Client: A phenylalanine on one strand of the target, a DUF2490 domain-containing protein from Sunxiuqinia, meets three side chains of my 86-residue minibinder.

Target: MLNNILPLKLNYCKSFIIFFLCLVSFSQAEARPEQDKTEFEEFWQEFYVYHNISKKFSAEVLFNNLYGSEQGFYDWFVEGKLRYRLNSWVNFEAMYRHENYKLGDRRVVEYRPMFRTSLKKSVGKWSFRNRHKVEYRLFEVGESHVRYRTDLKIKPQLNWTSLKLNPYVTEEIFVAHQQYTRNRVYAGIEGKKGKIEPGAYLLLQSNNNTDLWAHRLIVGLVLGLEL

Starting binder: LFGISLDELLEILGEWIRSSKNPELTAQIARTLAIIWLILEAEDSDDDSEEAEDEFYDRVERAFKFFSENFGLPDLTAELNALRNS

Structure prediction before any mutation:
């Protein structure tokens, strides 16, 4: 049945299910106590599927699974997006996320409607993307709040190899309760081959906990599919 | 893909896992990388025959067995075969 939806040389849906099988085994793995912090501490697995409905509209679903060396599989979310491209350099997205995460010995849910404005510009071979997102975070347990996020992505269009690989750097800033609460710096690589969009990154995430910044290093792997 | 075979890729990833200070987490990353590599290689081949599809599944199974036999990850071959026959 999935073959009738994706008429490509492999059934992309089956291929992406194979990708998710790695997560099922990951969620069964025993988390280990932290013993050394000279390497990455977390692994994030990201999968997205999107469709260009028209020249102006796209829809996307994003799945993300978060694993920590100490806490195991501690967080997952599914996020839906409807994108409207106002013109060649501005788009808007209405977004909604369902997120499940560990809080102590239990799992709790966050519901998160969001809106994002994205601006992009190219200067020579350099691509710049700036995004501004407002999130209304509705927690099953705890106080709901509004969070603002902005990021800047800088990517040289090298199109290296047949995978059209391009490196990038992204910095993202999170503001909640009128405070700078989190920073993310990504250094990654992403490409495109046919309908498949692979990616990988290193992420330094810094959390402000009562004016004490705590840092952690995260490896992310990304697989995207254009329908 | 990248001028290497699956055996060469798995050897490189195995060495990475063995030299890692967090081999359990590294093995999960390495297996995910191997699956991404296989998906990209299949896309790169432009061969969509039944034989090519069978070869893809055989290579995925070989990768899953490599990580289970050498690094203790769960063996996913039953799940793979269920998907293969769906």

Consultant: All structures and binding effects here are computed from modelled interfaces, not measured. Each variant edits binder residues in the reference, the best design so far.

Client: Leu33, on binder helix 2, rests against target Leu221. Will the target be bound less tightly after Leu33 to Gln?

Consultant: Yes, far less tightly, by prediction. No reliable pose emerges, perhaps because a polar amide suits this greasy contact poorly.

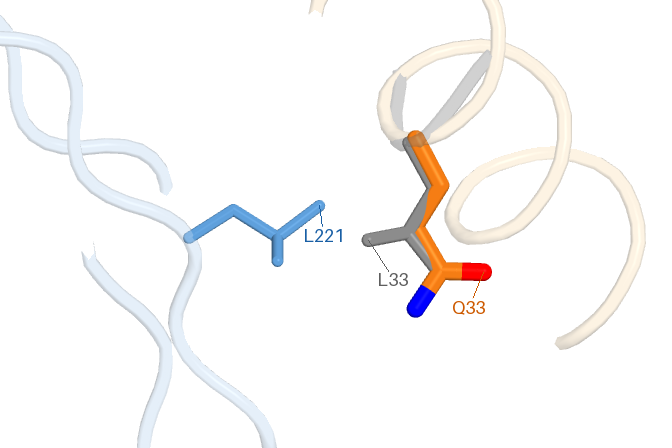
Leu33 to Gln beside target Leu221, with the old side chain gray, the new orange and the target blue. Only one of the repeated predictions is pictured each time, with dashes for its possible hydrogen bonds; some don't hold up in repeat predictions, and the text doesn't count them.

Client: Lys21 pairs with target Asp36, Asp46 with target Lys9, and Leu25 and Gln28 touch target Phe43. Can you tell me whether Lys21 to His, Leu25 to Asn, Gln28 to Trp and Asp46 to Glu damage the interface?

Consultant: Yes, predicted binding suffers greatly, and placement becomes uncertain. Losing a charge and a hydrophobic contact could contribute.

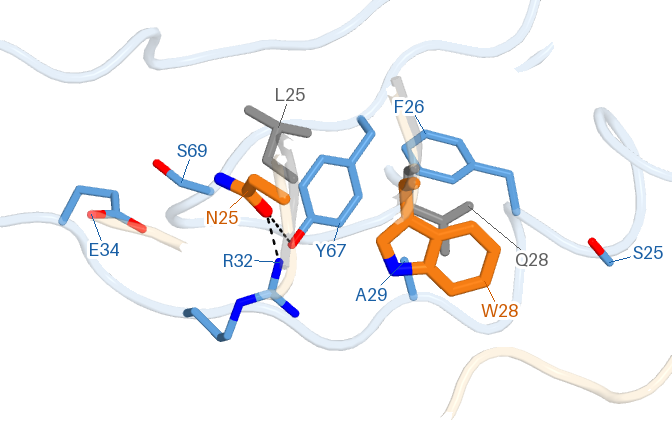
Leu25 to Asn and Gln28 to Trp near target Phe26 and Tyr67.

Client: Leu1 touches target Leu163, while Asn22 and Pro23 graze target loops. Will Leu1 to Tyr, Asn22 to His and Pro23 to Trp let the binder engage more strongly?

Consultant: No, much less strongly in the prediction, with no dependable pose. The edits may disturb the start of helix 2.

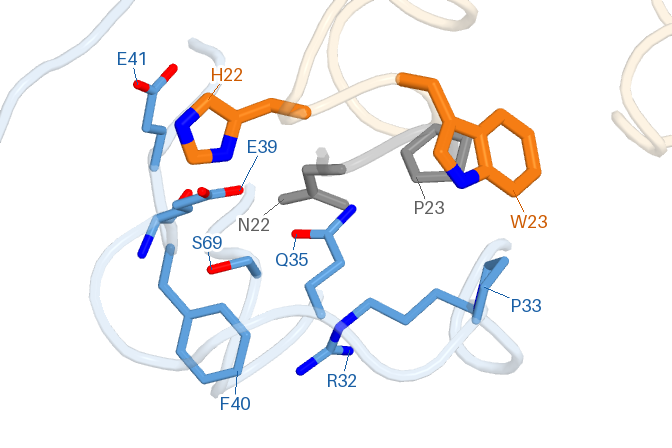
Asn22 to His and Pro23 to Trp near target Arg32 and Phe40.

Client: Glu24, Arg31, Thr32 and Asp48 meet target Arg32, Cys22, Phe43 and Lys9, respectively. Might Glu24 to Asp, Arg31 to Ala, Thr32 to Leu and Asp48 to Glu give poorer binding?

Consultant: Yes, far poorer binding is expected. No pose is convincing; leucine might crowd position 32.

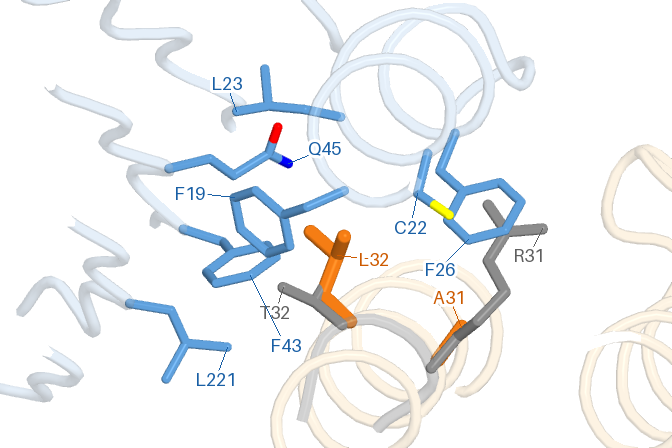
Thr32 to Leu and Arg31 to Ala near target Phe19, Cys22 and Phe43.

Client: Leu33, Ile35 and Ile36 touch target Leu221, Cys22 and Phe19, respectively. Will binding loosen after Leu33 to Tyr, Ile35 to Thr and Ile36 to Val?

Consultant: Yes, it is predicted to loosen greatly, leaving no trustworthy pose. This hydrophobic face probably loses its fit.

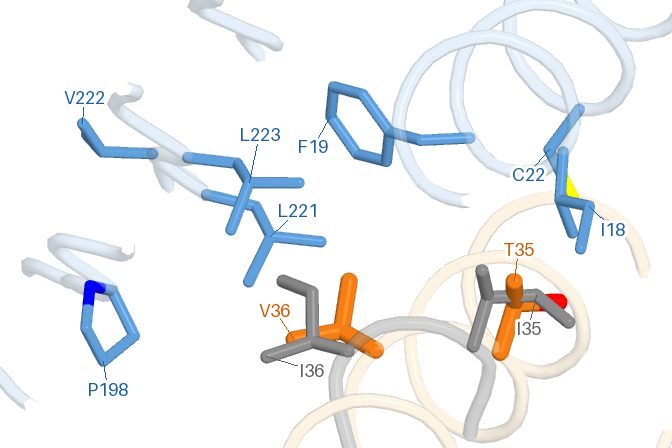
Ile36 to Val and Ile35 to Thr near target Phe19 and Cys22.

Client: Does Ile36 to Met alone, at that contact with target Phe19, damage the interface?

Consultant: No, predicted binding benefits greatly, making this the reference. Met36 keeps target Phe19 and adds Leu221, although binder Leu25 leaves target Phe43. A flexible, unbranched chain may fit better between the target's helix and strand.

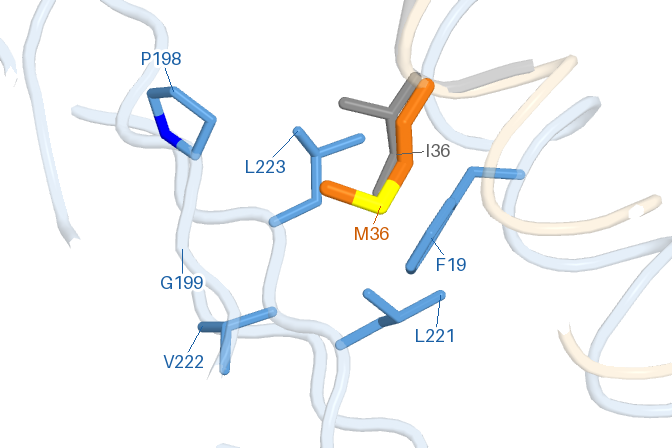
Ile36 to Met near target Phe19 and Leu221.

Client: Glu24 and Arg84 skim the target, Arg31 touches its Cys22, and Glu43 its Tyr12, Lys193 and Ile196. Will Glu24 to Pro, Arg31 to Ala, Glu43 to Lys and Arg84 to Gly strengthen engagement?

Consultant: No, modelled engagement weakens. Ala31 meets target Phe26, while Lys43 loses target Lys193, plausibly through charge repulsion.

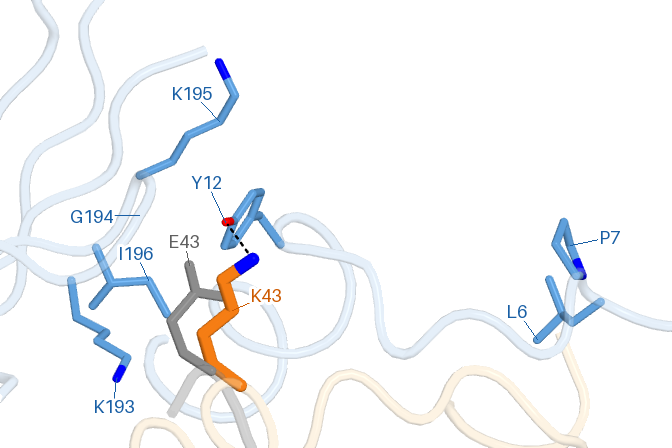
Glu43 to Lys near target Tyr12 and Lys193.

Client: Might Glu43 to Asp, keeping the charge beside target Lys193, bind more poorly?

Consultant: Yes, poorer binding is expected. Asp43 still hydrogen-bonds to target Tyr12 but loses Lys193, suggesting that reach matters.

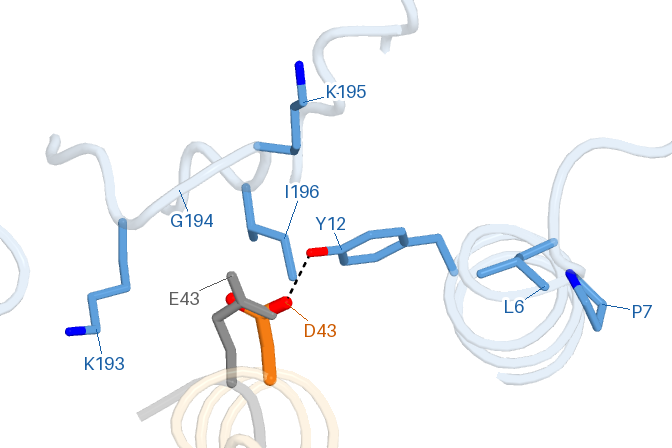
Glu43 to Asp near target Tyr12 and Lys193.

Client: Ile39 touches target Ser15, Pro74 grazes its Ser25, and Leu83 meets its Lys14, Ile17 and Ile18. Will the target be held less tightly after Ile39 to Ala, Pro74 to Asp and Leu83 to Val?

Consultant: Yes, far less tightly, as computed. Val83 retains only target Ile17, and backbone hydrogen bonds to target Lys14 vanish. Smaller side chains probably cover this helix poorly.

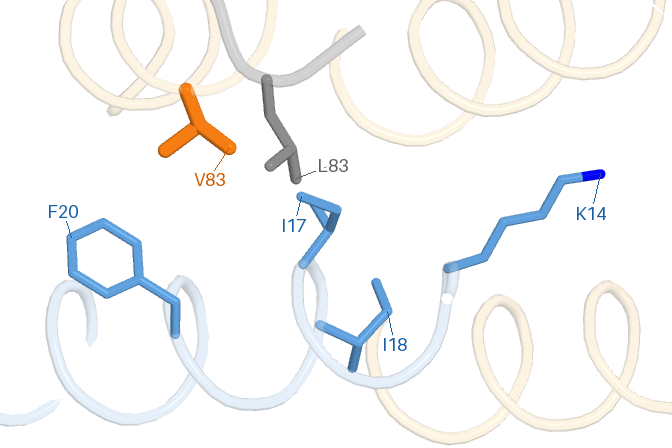
Leu83 to Val near target Lys14, Ile17 and Ile18.

Client: Phe56 and Leu80 lean on target Ile18, and Phe64 on target Cys22. Can you say whether Phe56 to Leu, Phe64 to Pro and Leu80 to Phe harm the interface?

Consultant: Yes, predicted binding suffers badly. The pose shifts and all three lose steady contact. Proline may disrupt binder helix 3.

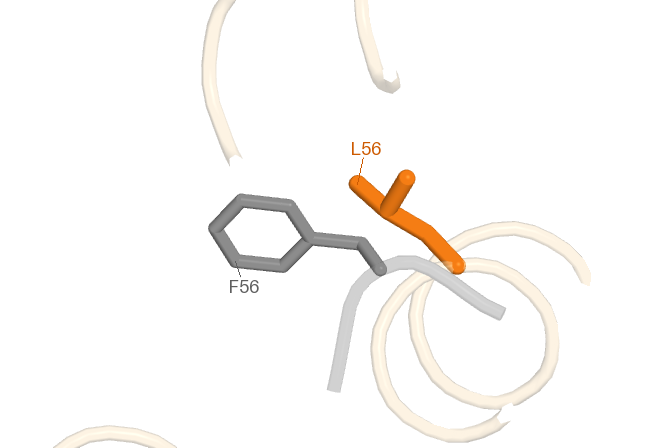
Phe56 to Leu, with the old binder overlaid on the new pose and no target residue close enough to draw.

Client: Arg31 touches target Cys22, Leu40 its Leu163 and Pro198, and Glu43 its Lys193. Will Arg31 to Glu, Leu40 to Met and Glu43 to Asp make the binder engage more strongly?

Consultant: No, less strongly, by prediction. Met40 keeps both partners, but Asp43 again misses target Lys193, a possible cause.

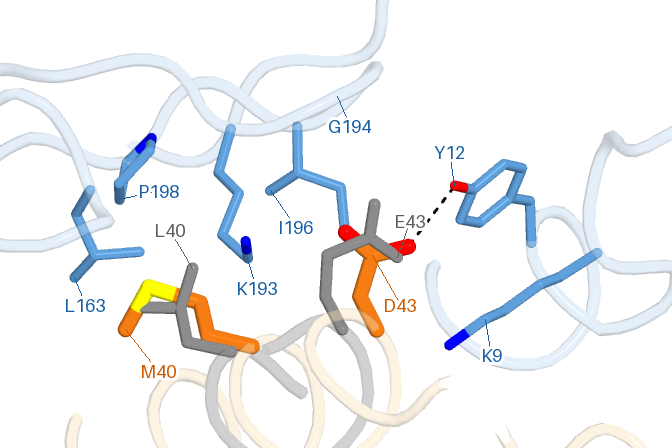
Glu43 to Asp and Leu40 to Met near target Leu163 and Lys193.

Client: Glu24 brushes target Glu30, Arg31 touches its Cys22, and Met36 its Phe19 and Leu221. Might the variant with Glu24 to Gly, Arg31 to Tyr and Met36 to Ile bind more poorly?

Consultant: Yes, much poorer binding is expected. Ile36 keeps both partners here, so any methionine advantage probably lies in fit. Binder Lys21 also loses its salt bridge, and glycine may loosen the helix.

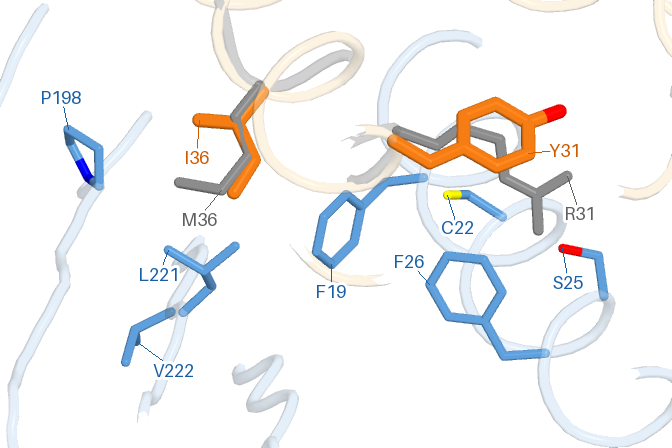
Met36 to Ile and Arg31 to Tyr near target Phe19, Phe26 and Leu221.

Client: Ile17 makes no lasting target contact. Will binding be less tight after Ile17 to Val?

Consultant: No, it is predicted to be about equally tight, so the reference stays. Val17 also lacks steady contact, which may explain the tolerance.

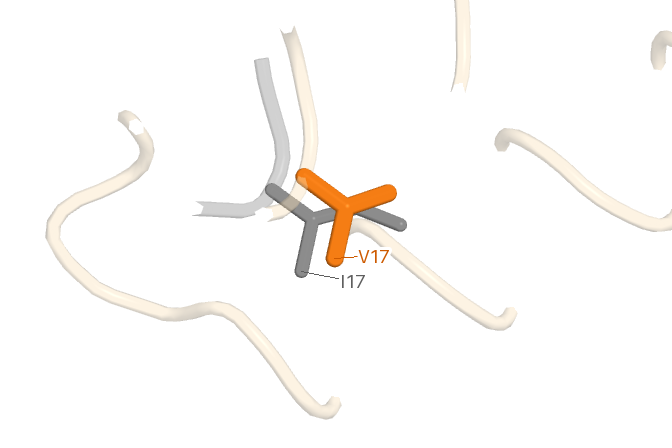
Ile17 to Val, with no target residue near enough to draw.

Client: Glu24 grazes target Glu30, Glu43 hydrogen-bonds to its Tyr12, and Phe56 and Leu83 touch its Ile18. Do Glu24 to Lys, Glu43 to Lys, Phe56 to Tyr and Leu83 to Ile damage the interface?

Consultant: Yes, computed binding suffers greatly. Lys43 loses that bond and target Lys193, while Tyr56 only skims the target. Repulsion and looser packing may combine.

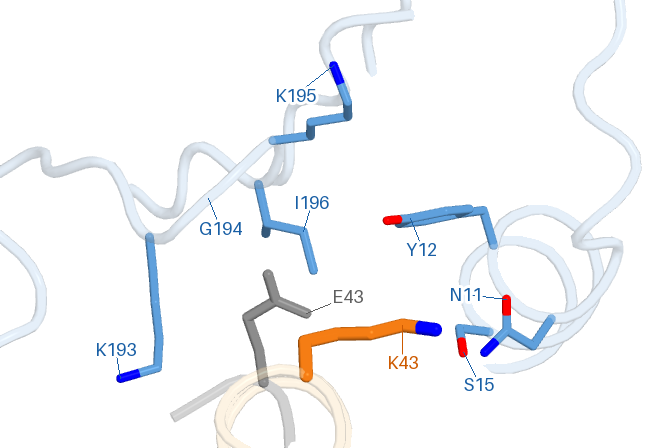
Glu43 to Lys near target Tyr12, Lys193 and Ile196.

Client: Gln28 touches target Phe26 and Phe43, Arg31 its Cys22, and Ile35 its Ile18 and Cys22. Will Gln28 to Met, Arg31 to Ala and Ile35 to Asp strengthen engagement?

Consultant: Yes, predicted engagement is stronger, and this becomes the reference. Met28 adds target Ala29 and Tyr67, while Ala31 and Asp35 give up target Cys22. Methionine plausibly suits the aromatic patch, though no variant isolates it.

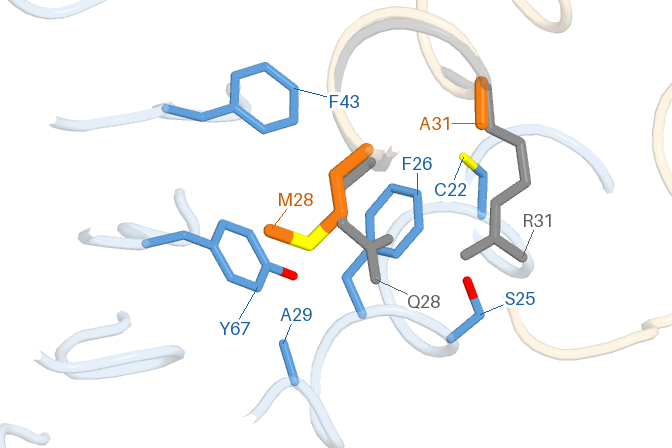
Gln28 to Met and Arg31 to Ala near target Phe26, Phe43 and Tyr67.

Client: Glu24 now pairs with target Arg32, Ile29 touches its Phe40, Phe43 and Val219, Leu76 its Leu21 and Ser25, and Asp48 has no steady partner. Might Glu24 to Ile, Ile29 to Val, Asp48 to Ser and Leu76 to Ile give poorer binding?

Consultant: No; better binding is expected, making this the reference. The pose shifts: Ile24 forms a backbone hydrogen bond with target Glu30, Ser48 meets its Leu8, Ile76 meets its Phe19 and Cys22, and Val29 keeps its partners. The gain may reflect this collective reseating.

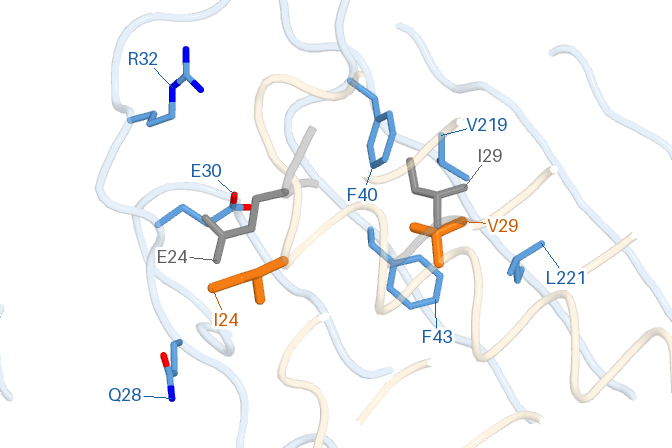
Ile29 to Val and Glu24 to Ile near target Glu30, Phe40 and Phe43.

Client: Which design is best overall?

Consultant: That one, predicted to bind far better than the start. It carries Ile24, Met28, Val29, Ala31, Asp35, Met36, Ser48 and Ile76.

Final binder: LFGISLDELLEILGEWIRSSKNPILTAMVAATLADMWLILEAEDSDDSSEEAEDEFYDRVERAFKFFSENFGLPDITAELNALRNS

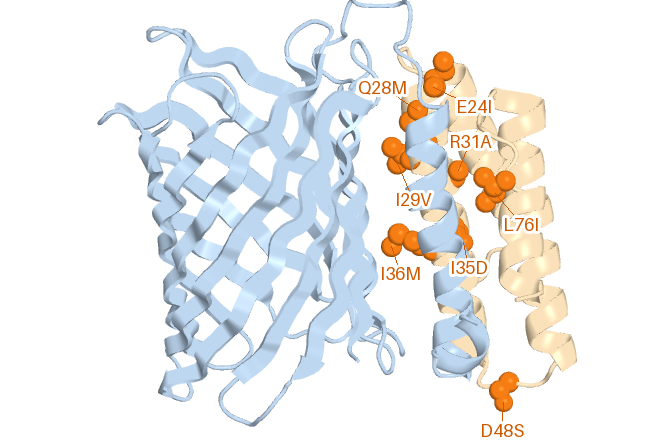
The final complex, with the target pale blue, the binder pale orange and changed side chains as orange spheres.

Client: What does this target want from a binder?

Consultant: The predictions favor a hydrophobic stripe along binder helix 2: Leu25, Met28 and Val29 around target Phe43, Leu33 and Met36 against target Leu221, and Leu40 on target Leu163. Among the gains, only Met36 is supported by a single edit.

They also favor polar partners alongside: binder Lys21 and Asp44 pair with target Asp36 and Lys193, while binder Thr32 and Asp35 hydrogen-bond to target Gln45 and Ser15. Glutamate is preferred at binder position 43, although its final neighbors are target Lys9 and Ile196. Hydrophobic binder residues 39, 56, 64, 76, 80 and 83 cover the target's helical stretch.

The predictions argue against glutamine at 33 and aspartate at 43. Less certainly, since these come with other edits, they discourage lysine at 43, proline within helix 3, and smaller side chains at 39 and 83.